The starting design was an antibody Fv that sat against the helices and C-terminal tail of an ankyrin repeat domain-containing protein from Shewanella. All structures and effects on binding described here are a prediction model's presumably reasonable estimates, and none was measured.

Target: MNLQLKALKAIYDKKPHLVAKYISAGLTGNLLNFKDGVLLRAAITSNQPEIAKAILNAGANGFVLKGEAYAAAFKQNNPALIEIMRDWAERNPSELNTIPGLGRKLGLDSVESEV

Starting design: VH: EVQLVESGGGLVQPGGSLRLSCAASGFTLSSFAMNWVRQAPGKGLEWVGEIKNKVYNYTTHYAESVKGRFTISRDDSKNSLYLQMNSLKTEDTAVYYCARVHYSISSSDSGDWGKPPWGQGTTVTVSS VL: DIVMTQTPLSLSVTPGQPASISCKSSQSLVARDGDTLLNWVLQKPGQSPQRLIYELSNRFSGVPDRFSGSGSGTDFTLKISRVEAEDVGVYYCMQNVRLFTFGQGTKLEIK

Here is the predicted structure of the unmutated complex.
Amino acid sequence: MNLQLKALKAIYDKKPHLVAKYISAGLTGNLLNFKDGVLLRAAITSNQPEIAKAILNAGANGFVLKGEAYAAAFKQNNPALIEIMRDWAERNPSELNTIPGLGRKLGLDSVESEV
Amino acid sequence: EVQLVESGGGLVQPGGSLRLSCAASGFTLSSFAMNWVRQAPGKGLEWVGEIKNKVYNYTTHYAESVKGRFTISRDDSKNSLYLQMNSLKTEDTAVYYCARVHYSISSSDSGDWGKPPWGQGTTVTVSS
Amino acid sequence: DIVMTQTPLSLSVTPGQPASISCKSSQSLVARDGDTLLNWVLQKPGQSPQRLIYELSNRFSGVPDRFSGSGSGTDFTLKISRVEAEDVGVYYCMQNVRLFTFGQGTKLEIK
């Protein structure tokens, strides 16, 4: 079983120490984006902010599936998740404008004032 | 606790200038677009303008009634928002609030009824 | 500018009875992401404004569930299922799809 699938299992088993171990073992960067960012999306849908933060800090793309990770975070309505996702978007703004309403929902923008 | 505290209001003659300040605490101002809203005596709420965060290059927008006379700025290192008001008119007489606009995903309970951060307001009176 | 029109401008309600406030916009409030950017704000006597409902129907944390928002792209309603004494104040609808515009306000009083 490769590190990607081991990490996915660790996320479902709610074992953040294993996810951190696999990141230290080289699960970083684009390797984290496999299967449309399933690792990040799983961490978010299972409401695990520490894992989501670790995955993003290790180089995962927060805008996977045109912002579906953000939609999932909004559905959880967990301030810790939302702060993590906002902070990542602030550091990585290049695609932010391609996802309608995202800047507004994160509080980075007040209105949908431009098309 | 999230708080916004406005200051700098006072009495000024028509044509005068005044600078309002808004000090934020309990949240990181730099992450948010911020707004000024005013309320004339006995009247309803009126939006004055917005300033976006660094991601949107601090872009500002203003209500038509104040455009060209008012300037919104921010100093994120001081967690502060400002409203420079020039060429004041008697119709600018109001209580001025700073406000963090919608934070749709906040579940943070900052008090009864989950109040979003509005300040207590600062009063500007423009009168001869 | 998008004009927001509230009706009634004043209403007086017996405690325990329902109340309904209408807000109409001159343009659609549906944003590009499909959300309806219609919000409700309450200003209690002598207090700063406070937010009640965002994006049509979502209550802010701590807002009692007797408050509900509904509507379409231009016609909106705030309902209070059973009015209590603490609900007294002025209710504003507000749009943020294009800049910001408030309605005129609706004053709610107890009989």

Antibody residues carry the prefix H: (heavy) or L: (light), and target residues carry none. Numbering runs sequentially along each chain.

The heavy chain met the target from G107 to S110, with H:A33 bonded backbone to backbone with G107 and H:K52 forming a salt bridge with D109. CDR-H3 reached the helical residues F74, P79 and R86. On the light chain, the acidic L:D33, L:D35 and L:E55 faced the basic pair R104 and K105, while L:R32 paired with E112.

## Variant 1

The mutation I to L at position H:105 reshaped a CDR-H3 side chain that rested on F74. Predicted binding was about the same, and isoleucine stayed. Leucine touched both F74 and I82, suggesting that this hydrophobic patch accepted either branching pattern.

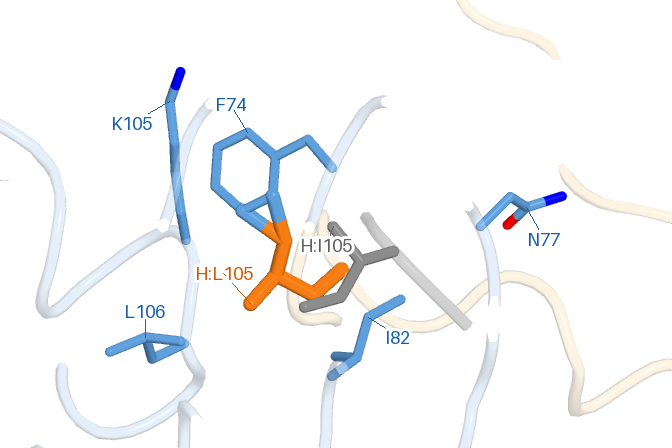
I to L at H:105 near F74 and I82, with the old side chain gray, the new one orange and target residues blue. Each close-up shows one of several predicted models, with close polar atoms joined by dashes; a bond that most other predictions lack is treated as absent in the text.

## Variant 2

Y to L at position H:56 was combined with V to L at position H:101. The tyrosine lay against L108 and D109, while the valine had no stable contact. The pair was predicted to impair binding and was dropped. No reliable pose emerged, so contacts could not explain the loss.

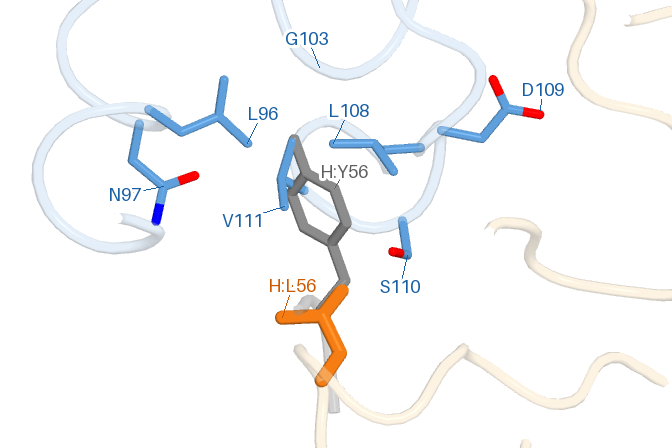
Y to L at H:56, with L96, L108 and D109.

## Variant 3

I to F at position H:105 put an aromatic ring in place of the isoleucine touching F74. The variant was a comparable predicted binder and was not kept. The ring reached L102, K105 and L106 as well as F74, but H:A33 lost contact with S110, so gains and losses may have balanced.

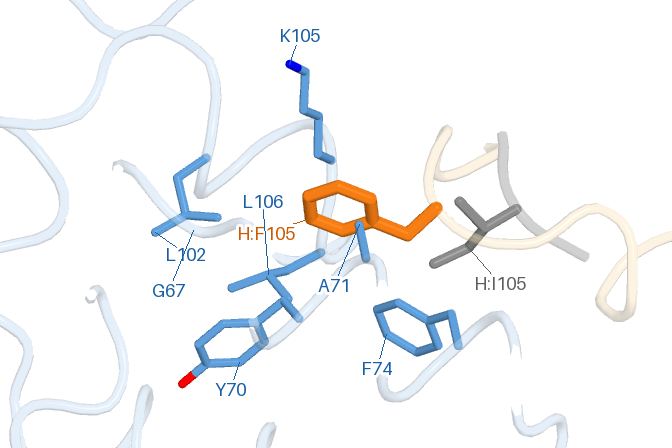
I to F at H:105 near F74, L102 and L106, with the old binder laid onto the new pose.

## Variant 4

S to Q at position H:31 and N to L at position L:96 replaced residues hydrogen-bonded to E90 and the S110 backbone, respectively. Predicted binding hardly changed, and neither was retained. Glutamine leaned on R86 and leucine only grazed the tail, suggesting that the two bonds were dispensable or compensated.

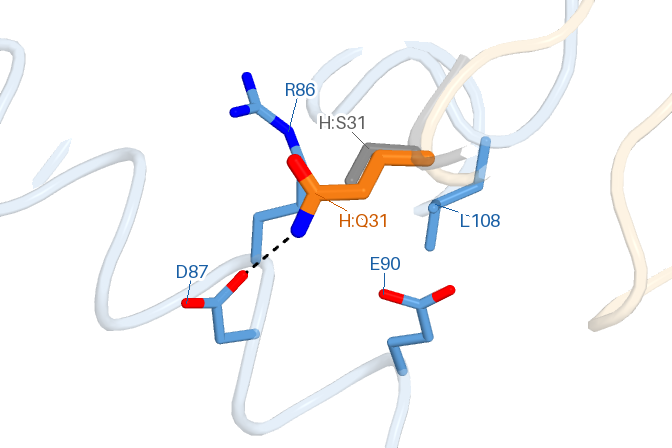
S to Q at H:31, with R86 and E90.

## Variant 5

L to Y at position L:99 enlarged a CDR-L3 residue that brushed V111. With predicted binding essentially unchanged, leucine stayed. Tyrosine merely skimmed V111 and E114, probably burying too little of its ring to matter.

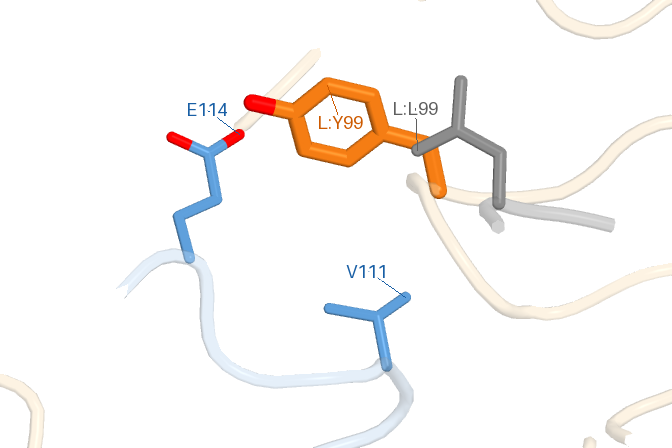
L to Y at L:99, with V111 and E114.

## Variant 6

Y to V at position H:103 removed a CDR-H3 ring that lay against R86 and hydrogen-bonded to it. This was a better predicted binder and became the best design so far. Valine settled on G107, H:K52 gained a salt bridge with E114, and H:N53 gained a backbone bond with L108. The compact side chain may have let the target's tail seat more closely.

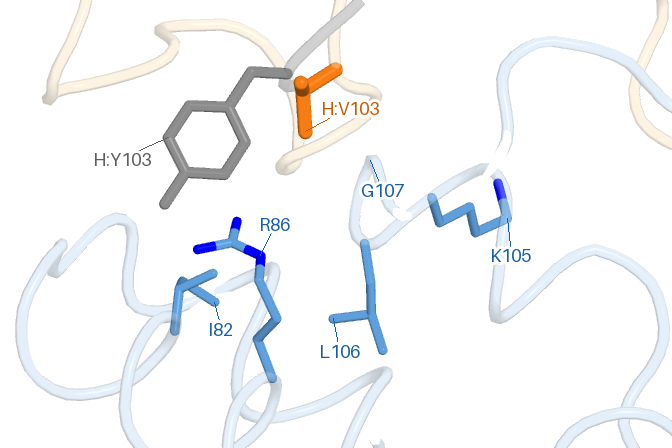
Y to V at H:103, with R86, L106 and G107.

## Variant 7

V to N at position H:55 and V to Q at position H:103 placed amides where valines had touched E90 and P93, and G107, respectively. Together they were predicted to impair binding severely, and both were discarded. The complex could not be modelled with confidence. Burying polar groups may have been costly, though neither mutation was tested alone.

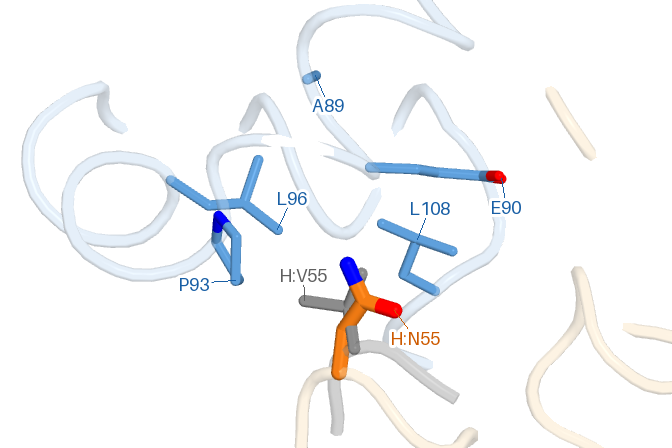
V to N at H:55, with E90, P93 and L108.

## Variant 8

S to V at position H:31 came with D to Q at position L:33. The serine now made only glancing contacts, whereas the aspartate touched P100 and formed salt bridges with R104 and K105. The result was a poorer predicted binder and was set aside. Both new residues scarcely met the target, and H:K52 lost E114. Removing the charge opposite the basic pair was the likelier cause.

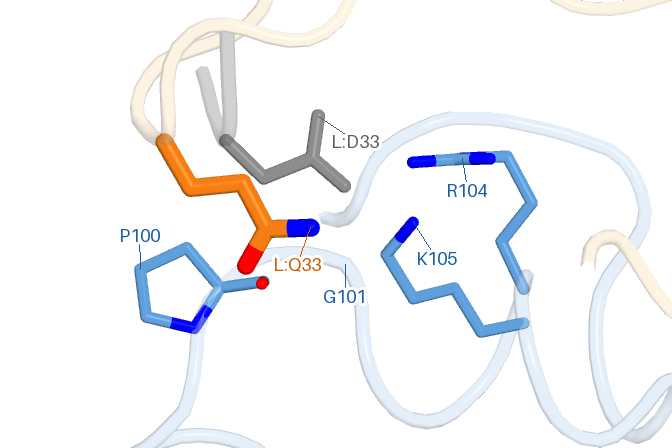
D to Q at L:33, with P100, R104 and K105.

## Variant 9

A to Y at position H:33 enlarged the CDR-H1 residue that bonded to the G107 backbone and rested against D109. It gave a far poorer predicted binder, and alanine stayed. There was no trustworthy pose, but a site where two backbones met so closely probably lacked room for a ring.

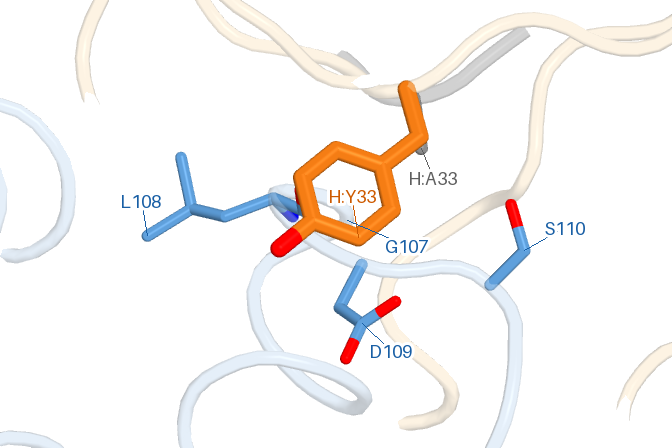
A to Y at H:33 near G107 and D109, with the variant laid onto the earlier design's pose.

## Variant 10

N to T at position H:53 was paired with R to S at position L:32. The asparagine had hydrogen-bonded to E90 and the L108 backbone, and the arginine had held E112 by a salt bridge and a backbone hydrogen bond. The pair was predicted to improve binding, giving a new best design so far. Threonine still touched L108 and bonded to its backbone, while serine hydrogen-bonded to E112 through both backbone and side chain. Short hydroxyl residues may have fitted the tail with less loss of flexibility, but their separate shares were unknown.

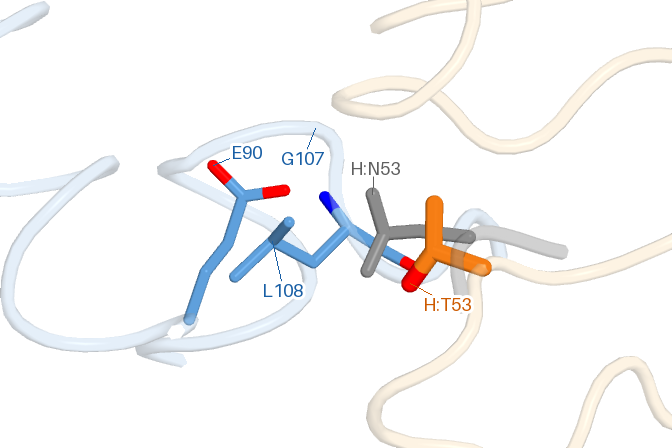
N to T at H:53, with E90, G107 and L108.

## Variant 11

V to A at position H:101 and D to E at position H:109 changed two CDR-H3 residues without lasting target contacts. The variant was a better predicted binder, and both mutations were carried forward. Alanine nestled against G107 and S110, and glutamate reached P79. Nearby, H:V103 met L106, while the backbones of H:S104 and H:S106 bonded to K105 and N77. The loop appeared to have settled more fully onto the target.

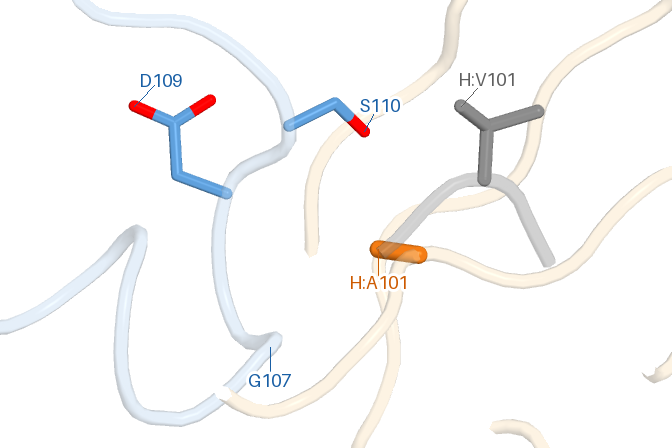
V to A at H:101, with G107, D109 and S110.

## Variant 12

L to Y at position L:37 altered a CDR-L1 residue lying against R104. The mutation was predicted to impair binding and was rejected. Tyrosine kept that contact and hydrogen-bonded to K105, but L:A31 and L:N96 lost contacts with E112, and H:S31 lost its bond to E90. The larger ring may have nudged the target out of place.

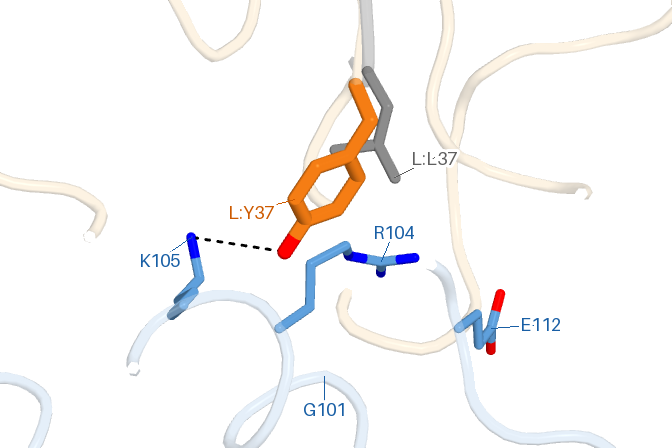
L to Y at L:37, with R104, K105 and E112.

## Variant 13

L to D at position L:37 and L to K at position L:99 exchanged two leucines for charged residues. The first had touched R104, and the second by now lay on E114 and shared a backbone bond with S113. A poorer predicted binder resulted, so the leucines stayed. Aspartate formed a salt bridge with R104, but lysine only brushed V111 and contacts with E112 were lost. The new charge pair apparently could not offset a looser tail.

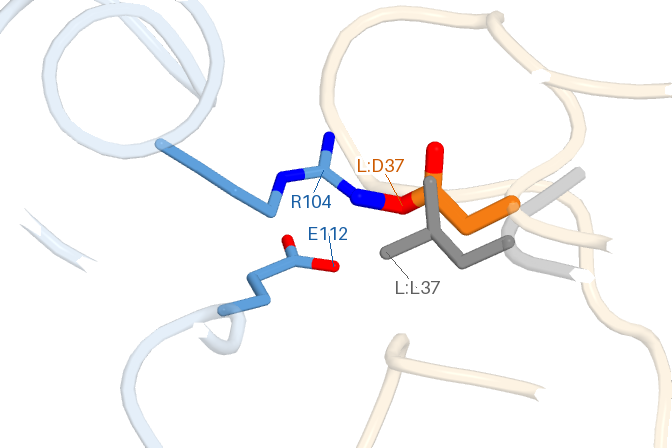
L to D at L:37, with R104 and E112.

## Variant 14

Y to N at position H:56 accompanied L to D at position L:99. The tyrosine had covered L96, G103, L108 and D109, and the leucine had held S113 and E114. This combination was predicted to impair binding greatly and was dropped. Asparagine offered only a hydrogen bond to the L108 backbone, and aspartate made just a faint contact with V111. Lost aromatic packing and repulsion from the acidic tail could both have contributed.

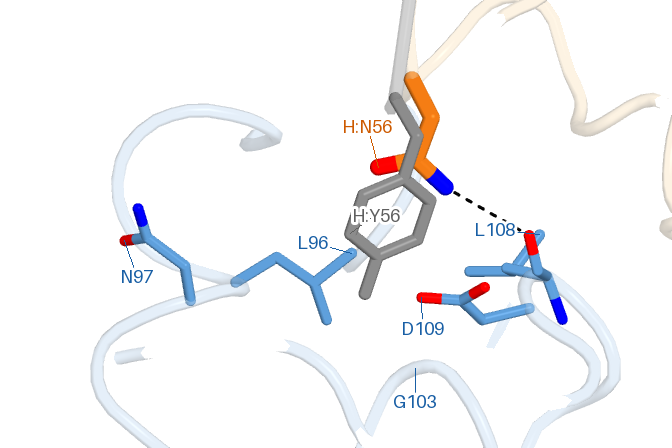
Y to N at H:56, with L96, G103 and L108.

## Variant 15

S to A at position H:110 removed a hydroxyl from a residue that grazed P79 and E83. Predicted binding stayed roughly level, and serine was retained. Alanine still skimmed P79, although H:S107 lost its contact there. The position seemed peripheral.

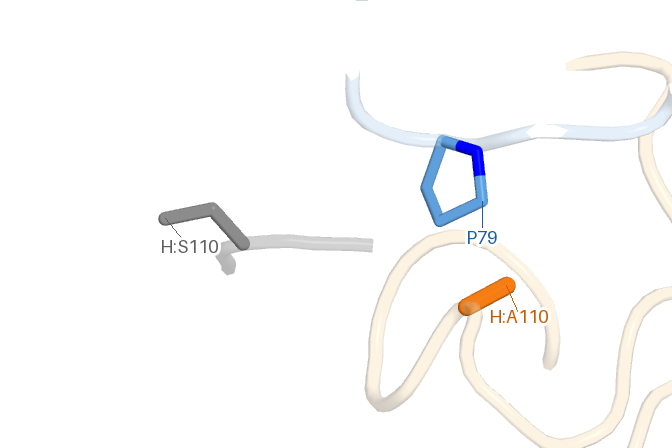
S to A at H:110 near P79, with the old binder laid onto the new pose.

## Variant 16

F to Y at position H:32 was joined by V to L at position L:97. The phenylalanine had rested on R86 and G107, and the valine had shared a backbone bond with S113. The variant was a poorer predicted binder and was not kept. Tyrosine added a hydrogen bond to R86 but left G107, while leucine added packing and a backbone bond with E112. These contacts did not clearly explain the decline.

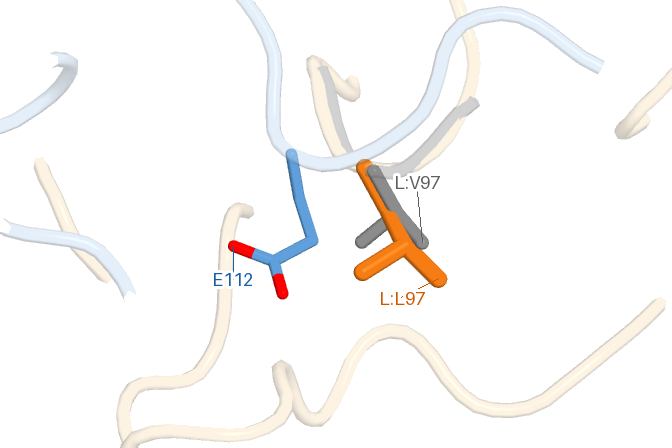
V to L at L:97, with E112.

## Variant 17

A to V at position H:101 restored the original residue where alanine had touched G107 and S110, leaving H:E109 in place. The reversal was predicted to impair binding, so alanine stayed. Valine again found no stable contact, and H:I105 and H:S106 lost contacts with N77. This isolated a benefit of alanine, whose small size probably let CDR-H3 lie closer to the target.

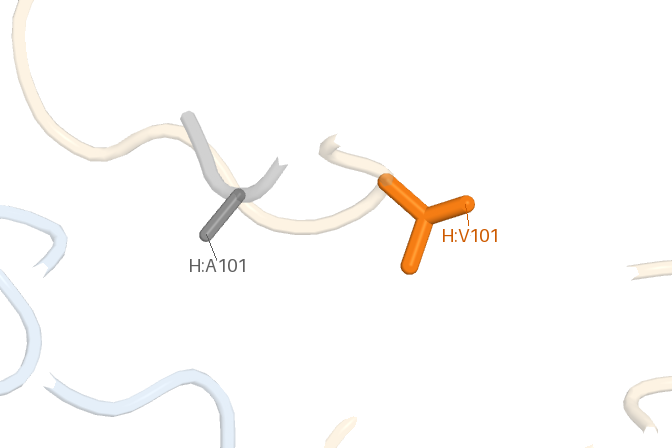
A to V at H:101, with the old binder laid onto the new pose and no target residue near enough to draw.

## What the predictions favored

Variant 11 was the best overall and a far better predicted binder than the starting design. It carried N to T at position H:53, V to A at position H:101, Y to V at position H:103, D to E at position H:109 and R to S at position L:32, and its interface was modelled with confidence.

Final design: VH: EVQLVESGGGLVQPGGSLRLSCAASGFTLSSFAMNWVRQAPGKGLEWVGEIKTKVYNYTTHYAESVKGRFTISRDDSKNSLYLQMNSLKTEDTAVYYCARAHVSISSSESGDWGKPPWGQGTTVTVSS VL: DIVMTQTPLSLSVTPGQPASISCKSSQSLVASDGDTLLNWVLQKPGQSPQRLIYELSNRFSGVPDRFSGSGSGTDFTLKISRVEAEDVGVYYCMQNVRLFTFGQGTKLEIK

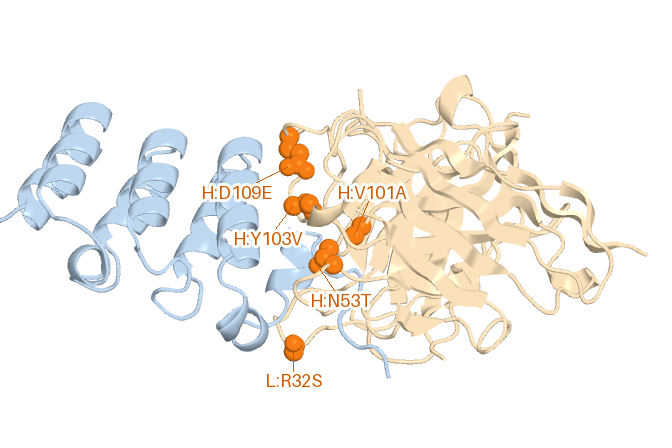
The whole final complex, with the target pale blue, the binder pale orange and side chains that differ from the start as orange spheres.

The predictions favored a binder that followed the target's tail closely from G107 to V115, bonding to its backbone through H:A33, H:T53 and CDR-L3. That fit went with small side chains at H:33 and H:101 and a compact nonpolar one at H:103. Short hydroxyl residues at H:53 and L:32 were favored as a pair.

Around this core, H:Y56 supplied broad aromatic packing, and H:V55, L:L37 and L:L99 supplied aliphatic contacts, although the evidence for these came mostly from paired mutations. H:105 accepted isoleucine, leucine or phenylalanine against F74. Complementary charges completed the site, with L:D33, L:D35 and L:E55 facing R104 and K105, and H:K52 bridging D109 and E114.

The predictions disfavored extra bulk at H:33, H:101 and L:37, along with combinations that removed the H:56 ring, neutralized L:33 or replaced nonpolar contacts with polar ones. An added hydrogen bond or salt bridge brought no predicted gain in variants whose overall hold on the tail loosened.